Mutating a minibinder against a Planctomycetia plasmid stabilization system protein

The target was a plasmid stabilization system protein from Planctomycetia.

Target sequence: MSFRLNVTNRARDDITRNASWWAENHSLDEALTWYDSVYDQLNELLAFPESHGLAAENDAFPYELREKLVGGKKRTYRAIFTIEGAEIRVLTIRRAAQRAITPDDA

Starting binder sequence: DEIRYNYLINRAMLEMEVIQKAVENGEEIDLEVLEAALRVLEKIKKKYPDSELVEEMMEYAKELIEEAEEQ

The two are predicted to dock like this:
Amino acid sequence: MSFRLNVTNRARDDITRNASWWAENHSLDEALTWYDSVYDQLNELLAFPESHGLAAENDAFPYELREKLVGGKKRTYRAIFTIEGAEIRVLTIRRAAQRAITPDDA
Amino acid sequence: DEIRYNYLINRAMLEMEVIQKAVENGEEIDLEVLEAALRVLEKIKKKYPDSELVEEMMEYAKELIEEAEEQ
Repeated sequence: MSFRLNVTNRARDDITRNASWWAENHSLDEALTWYDSVYDQLNELLAFPESHGLAAENDAFPYELREKLVGGKKRTYRAIFTIEGAEIRVLTIRRAAQRAITPDDA
Repeated sequence: DEIRYNYLINRAMLEMEVIQKAVENGEEIDLEVLEAALRVLEKIKKKYPDSELVEEMMEYAKELIEEAEEQ
């Protein structure tokens, strides 16, 4: 069975907000490059979604959370996702230095 | 598919939002940047001809190009 990717509204908003940060602090070109690489890296989840480790927040949630590092070496982000059947649902994109999310934050 | 559309639209919206913010801050935008943005929007329009968002972004980009050429 093949997986399908669902990038939630929250995750899309997170990506756009962080891309805007790149545009303001670096350049439009770098912002677009970052944006494109994040989506490419999210699409990599389709191959082996269960190969990515559990999120640090996993024990605080009533379902299994996994994470993939995205964005690049200069500024690392966590793509937090869950797998439900054939659906990979990307819940949020956060900087690696941000505090752990809780079910109330999600 | 919906993810490809959302990816392309959100990418275009990001680009146009940055351009709009630069205009609001009184910054000059190279004509080449505006023309490149319009070319991207035209490619999206060919794939998704019914997208009102793409049409609105194209109109805004064309207005900015026209203003830059009149200066």

Nothing here was measured in a lab; the structures and the effect of every mutation were predicted by computer.

The first variant, N6T+N10A+R11P+E15R, sent predicted affinity far below that of the starting design. Binder R11 had lain against target L32 and Y35 and formed a salt bridge with target D36, whereas the variant could not be placed reliably. Proline removes that charge and tends to disrupt helices, making it a likely culprit, though four mutations came together. The starting design was kept.

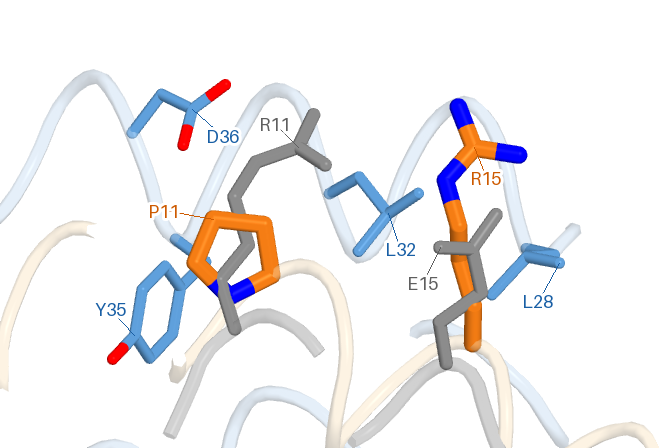
R11P and E15R laid onto the earlier pose near target L28, L32, Y35 and D36, with old side chains gray, new ones orange and target residues blue. Throughout, dashed lines are the polar contacts of just the one model drawn; the text goes by what most predictions agree on, which may be fewer bonds.

With N6Y+A22K, predicted affinity rose sharply, and this became the best design so far. Binder Y6 rested against target R12 as the asparagine had, while position 22 made no lasting contact before or after. Elsewhere, binder L14 reached target L28 and binder E17 gained a hydrogen bond to target S20, while binder R11 lost its packing against target D36 but kept the salt bridge. An aromatic ring offers arginine a broad face to lie on, which may explain the gain, but neither mutation was tested alone.

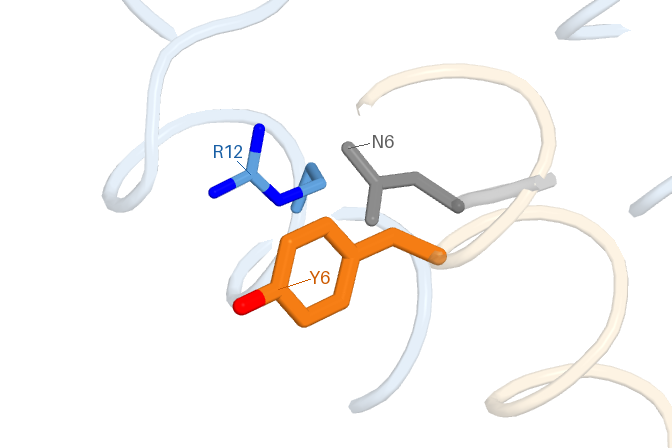
Binder mutation N6Y beside target R12.

E17S left predicted affinity essentially unchanged and was not kept. The shorter serine lost the hydrogen bond to target S20 and found no consistent replacement, suggesting that this bond was worth little here.

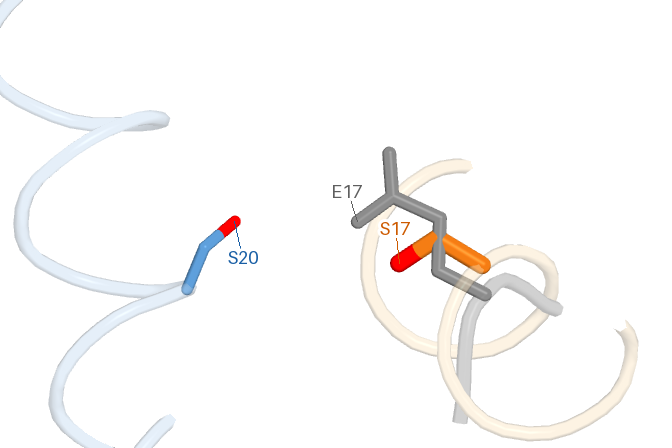
Binder mutation E17S beside target S20.

Predicted affinity fell with R11K+L14I, so both were dropped. Binder K11 preserved the salt bridge to target D36 and the contacts with L32 and Y35. Binder I14 still touched target A19 and L32, but exchanged L28 and A31 for T16 and Y35. Either the altered packing or the loss of arginine's flat, hydrogen-bonding head could have been responsible.

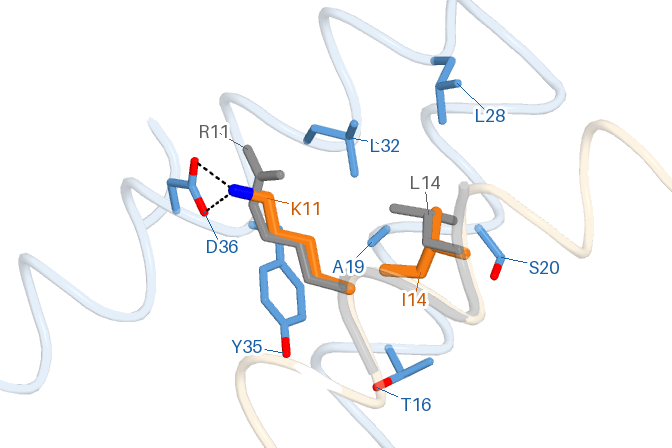
L14I and R11K among target T16, A19, L28, L32, Y35 and D36.

L14M+E15D+E17R+K21Q brought a large fall in predicted affinity and was discarded. Binder L14 had occupied the hydrophobic patch of target A19, L28, A31 and L32, while binder E15 had grazed target L28. Binder E17 had bonded to target S20, and binder K21 had paired with target E24. Losing that charge pair may have mattered, but no dependable binding geometry emerged to show it.

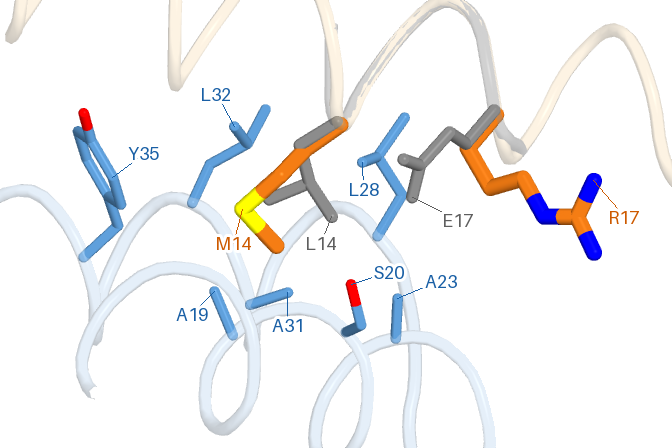
L14M and E17R overlaid on the earlier pose, near target A19, S20, L28, A31 and L32.

I3K+Y7W+N10D+K21L also lowered predicted affinity steeply and was set aside. Binder I3 had touched target L5, binder N10 had met target T16 and Y35, and binder Y7 had lain against target Y35 and Y39, with a hydrogen bond to D36 and a backbone one to Y35. The new contacts were uncertain. Chemically, the variant put charges at two packing positions and removed both the tyrosine hydroxyl and the partner of target E24, any of which could have hurt.

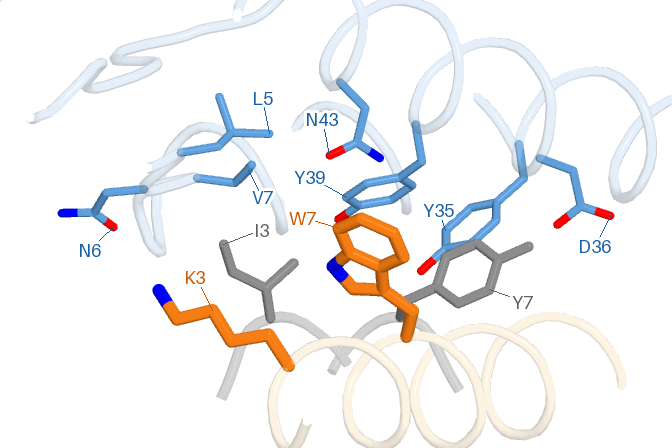
Y7W and I3K with target L5, Y35, D36, Y39 and N43.

Under E15W alone, predicted affinity fell a long way, so the glutamate stayed. Binder E15 had only brushed target L28, and the tryptophan packed against it. That looks like a sensible hydrophobic pairing, and the contacts do not explain the loss.

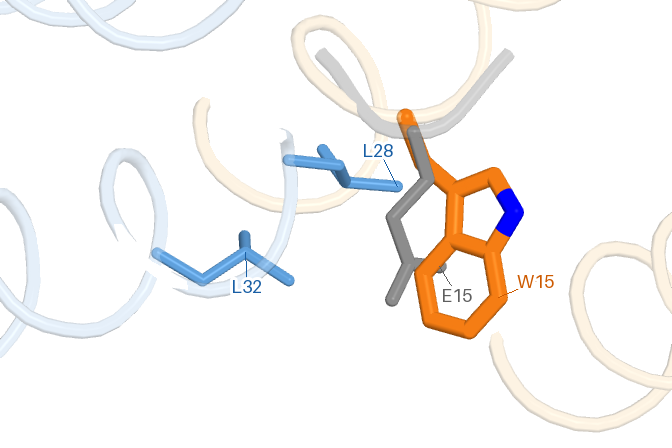
E15W next to target L28 and L32.

Y6L+N10G cut predicted affinity heavily and was rejected. The variant had no trustworthy placement, where binder Y6 had previously leaned on target R12 and binder N10 on target T16 and Y35. Leucine lacks an aromatic face for the arginine, and glycine both deletes a side chain and loosens helices, so either could have contributed.

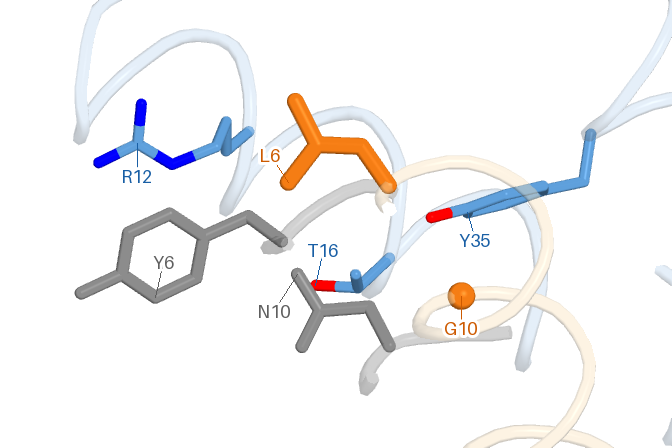
Y6L and N10G superimposed on the earlier pose, with target R12, T16 and Y35.

For R11E+V18A, predicted affinity dropped sharply, and neither mutation was retained. Binder R11 had paired with target D36 and binder V18 had touched target L28, but the variant's position was unclear. Glutamate would put a negative charge beside the target's aspartate, so repulsion is a reasonable guess, perhaps compounded by alanine's shorter reach.

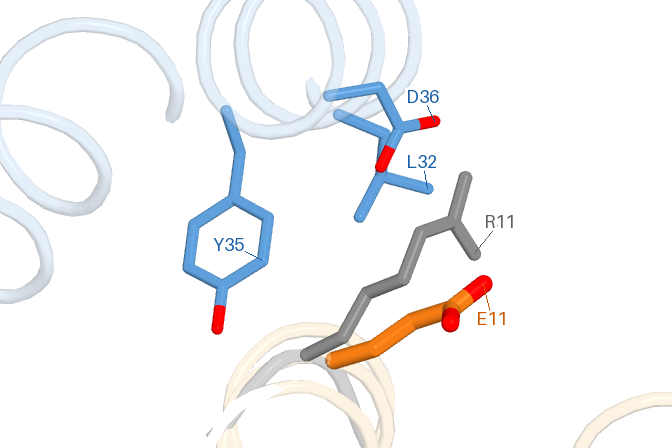
R11E laid onto the earlier pose beside target L32, Y35 and D36.

R11F by itself produced a large fall in predicted affinity and was dropped. Phenylalanine might in principle cover target L32 and Y35 as the arginine did, but it cannot form a salt bridge with D36, and no convincing complex was predicted. This suggests that hydrophobic bulk alone is not enough at binder position 11.

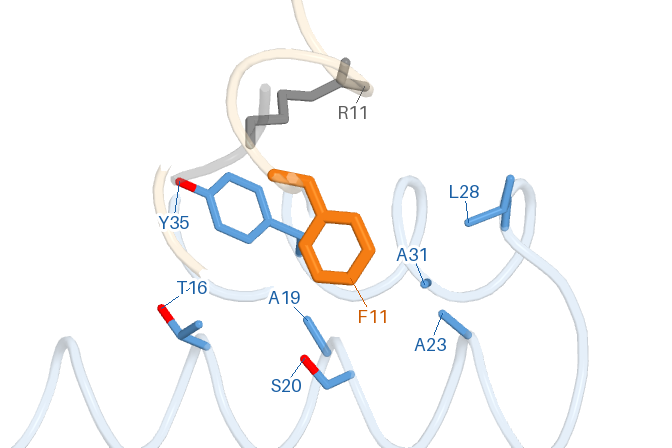
R11F shown with target T16, A19, S20, A23, L28, A31 and Y35.

Y7L+R11L likewise drove predicted affinity far down, leaving the best design so far unchanged. Both original binder residues had packed against target Y35 and made polar bonds to target D36. The leucines could not be located with confidence, but neither could satisfy that carboxylate, which plausibly contributed.

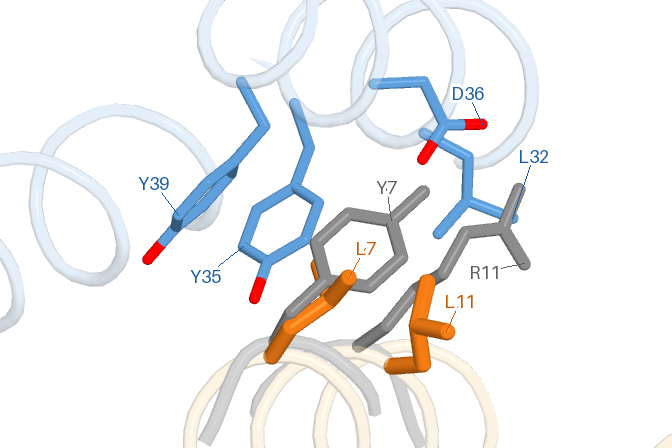
R11L and Y7L on the earlier pose, with target L32, Y35, D36 and Y39.

E15R raised predicted affinity and joined N6Y+A22K in the best design so far. Where the binder's glutamate had hardly reached target L28, arginine packed against it, perhaps because its longer, flexible chain can cover a leucine while leaving the charge in water. Tryptophan had touched the same residue, so contact alone was not the explanation. E15R had also been in the first variant, a reminder that a losing combination can hide a useful mutation.

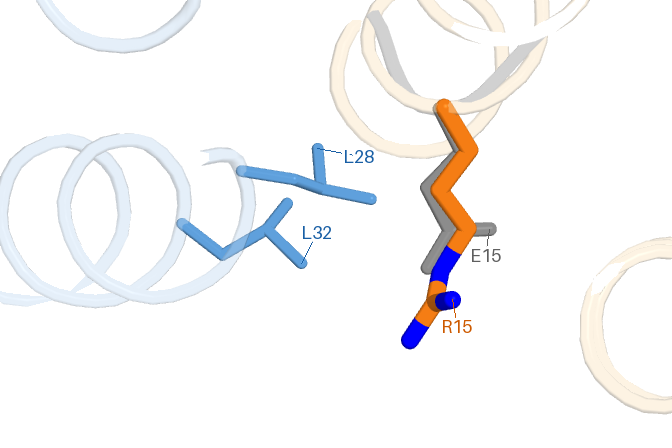
E15R next to target L28 and L32.

With L14I+R15Y+E17S+V40A, predicted affinity rose again, and all four were carried forward. Binder I14 contacted target A19, L32 and Y35, giving up L28 and A31, while binder Y15 covered target L32 as well as L28. Binder S17 hydrogen-bonded to both target S20 and E24, and binder position 40 still had no regular partner. Binder V18 moved from target L28 to A23 and E24, and binder R11 gained a backbone hydrogen bond with target Y35. Earlier variants containing L14I or E17S had brought no gain, so these residues may work together, but no single one can take the credit.

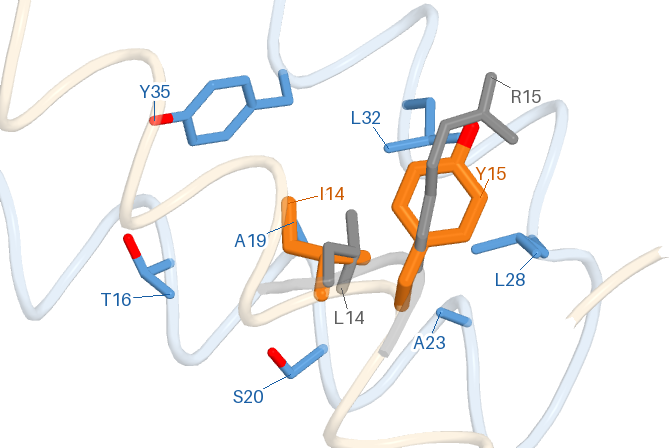
L14I and R15Y among target A19, A23, L28, L32 and Y35.

V33N lowered predicted affinity and was not adopted. This position, on the binder's second helix, touched target L28 with either side chain. Binder Y7 gained packing against target D36, while binder K21 lost its packing against target E24. A polar amide is probably a poorer neighbor for leucine than valine is.

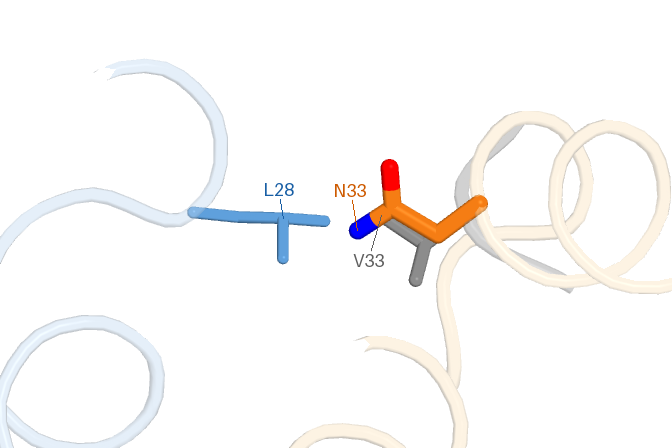
Binder mutation V33N beside target L28.

Predicted affinity plunged with I14N+K21H, which was discarded. Binder I14 had sat against target A19, L32 and Y35, and binder K21 against target E24, but the variant found no well-defined position. Burying asparagine in that hydrophobic patch would probably be costly, although the histidine may share the blame.

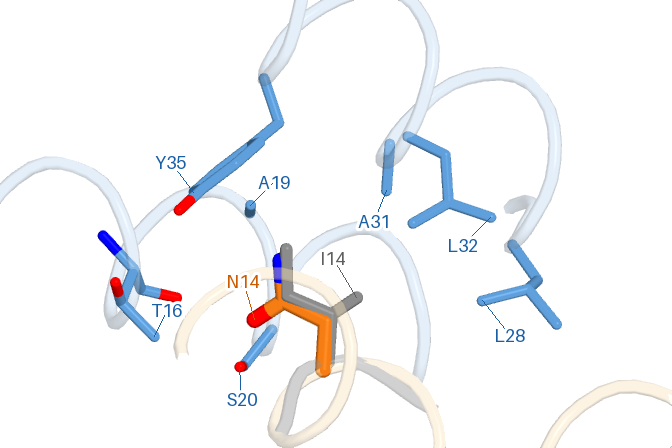
I14N overlaid on the earlier pose among target A19, L28, A31, L32 and Y35.

Y6D+Y7W+S17E+V18I gave a steep fall in predicted affinity and was not kept. Binder D6 formed a salt bridge with target R12 in place of the ring packing. Binder W7 added target I15 and L42 to its contacts but lost the hydrogen bond to D36. Binder E17 bonded only to target S20, and binder I18 traded target E24 for L28. Also gone were binder N10's contact with target T16, binder R11's backbone bond with target Y35 and binder K21's packing on target E24. The new interactions apparently could not make up for these scattered losses.

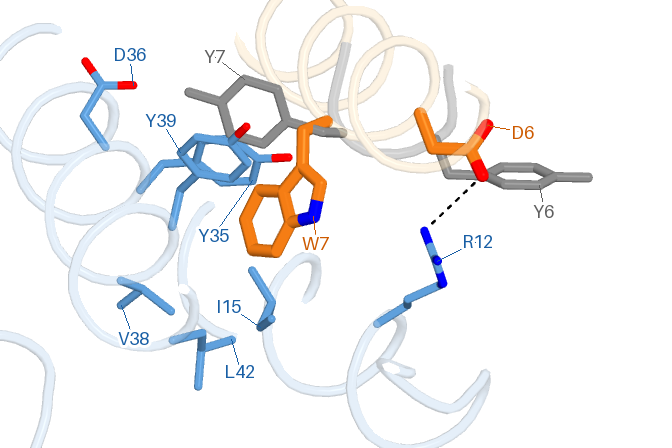
Y7W and Y6D with target R12, I15, Y35, D36, Y39 and L42.

I3W+Y6S+I14F+S17E reduced predicted affinity greatly and was rejected. Binder W3 left target L5 for Y39 and N43, binder S6 still touched target R12, and binder E17 held neither of the serine's hydrogen bonds. Binder F14 spread over target A19, S20, L28, A31 and L32 but lost Y35. Among other shifts, binder N10 came away from target T16 and Y35. The larger rings may have displaced the helix, though their effects cannot be separated from the rest.

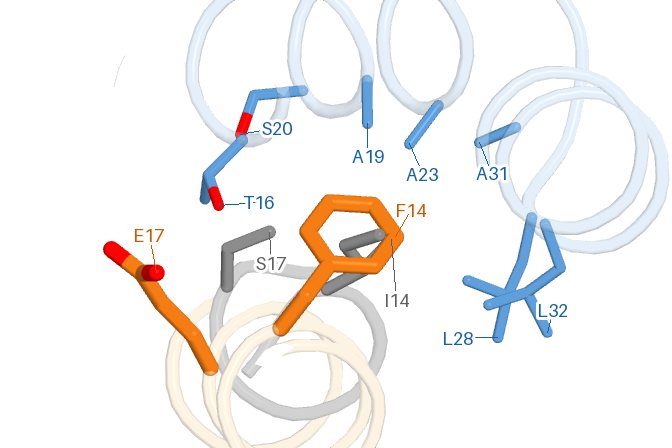
I14F and S17E among target A19, S20, L28, A31 and L32.

After Y15S, predicted affinity fell, so the tyrosine stayed. The binder's serine still reached target L28 but no longer L32, and binder R11 lost its backbone hydrogen bond with target Y35. This single mutation supports the idea that the ring helps by spanning both leucines.

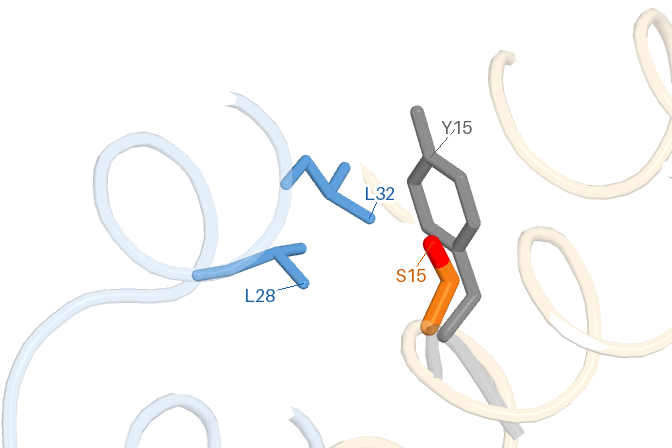
Y15S next to target L28 and L32.

I3L+R11D caused a large drop in predicted affinity and was discarded. Binder I3 had touched target L5 and binder R11 had engaged target L32, Y35 and D36, but no reliable arrangement was found for the variant. Leucine is a mild substitution, so charge reversal beside target D36 is the likelier cause, in line with the variant containing R11E.

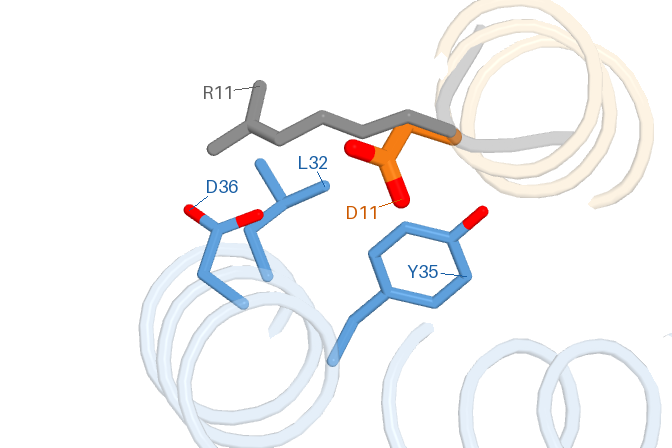
R11D superimposed on the earlier pose beside target L32, Y35 and D36.

The best design overall carried N6Y+L14I+E15Y+E17S+A22K+V40A relative to the start. Its interface was modelled with confidence, and its predicted affinity was far higher than the starting design's.

Final binder sequence: DEIRYYYLINRAMIYMSVIQKKVENGEEIDLEVLEAALRALEKIKKKYPDSELVEEMMEYAKELIEEAEEQ

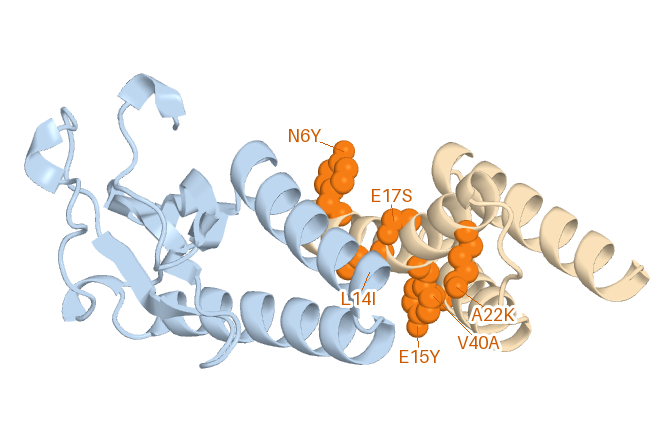
The whole final complex, with the target pale blue, the binder pale orange and side chains that differ from the start as orange spheres.

The predictions favor a binder whose first helix carries the interface, with tyrosine at position 7 and arginine at 11, both packing against target Y35 and making polar bonds to target D36. Every variant that replaced either did worse, though only position 11 was changed alone. They also favor an aliphatic residue at binder position 14 for target A19 and L32, tyrosine at 15 for target L28 and L32, and valine over asparagine at 33 for target L28. With less direct evidence, they support binder I3 against target L5, an aromatic ring at binder position 6 against target R12, and binder N10 against target T16 and Y35. Binder S17, V18 and K21 complete the edge along target S20, A23 and E24, with position 17 tolerating serine or glutamate when tested alone.

The predictions argue against acidic, purely hydrophobic or proline residues at binder position 11, tryptophan at 15, and probably a polar residue at 14. Bigger side chains that touched more of the target often came with lower predicted affinity, so extra contact is no reason to give up the polar bonds to target D36.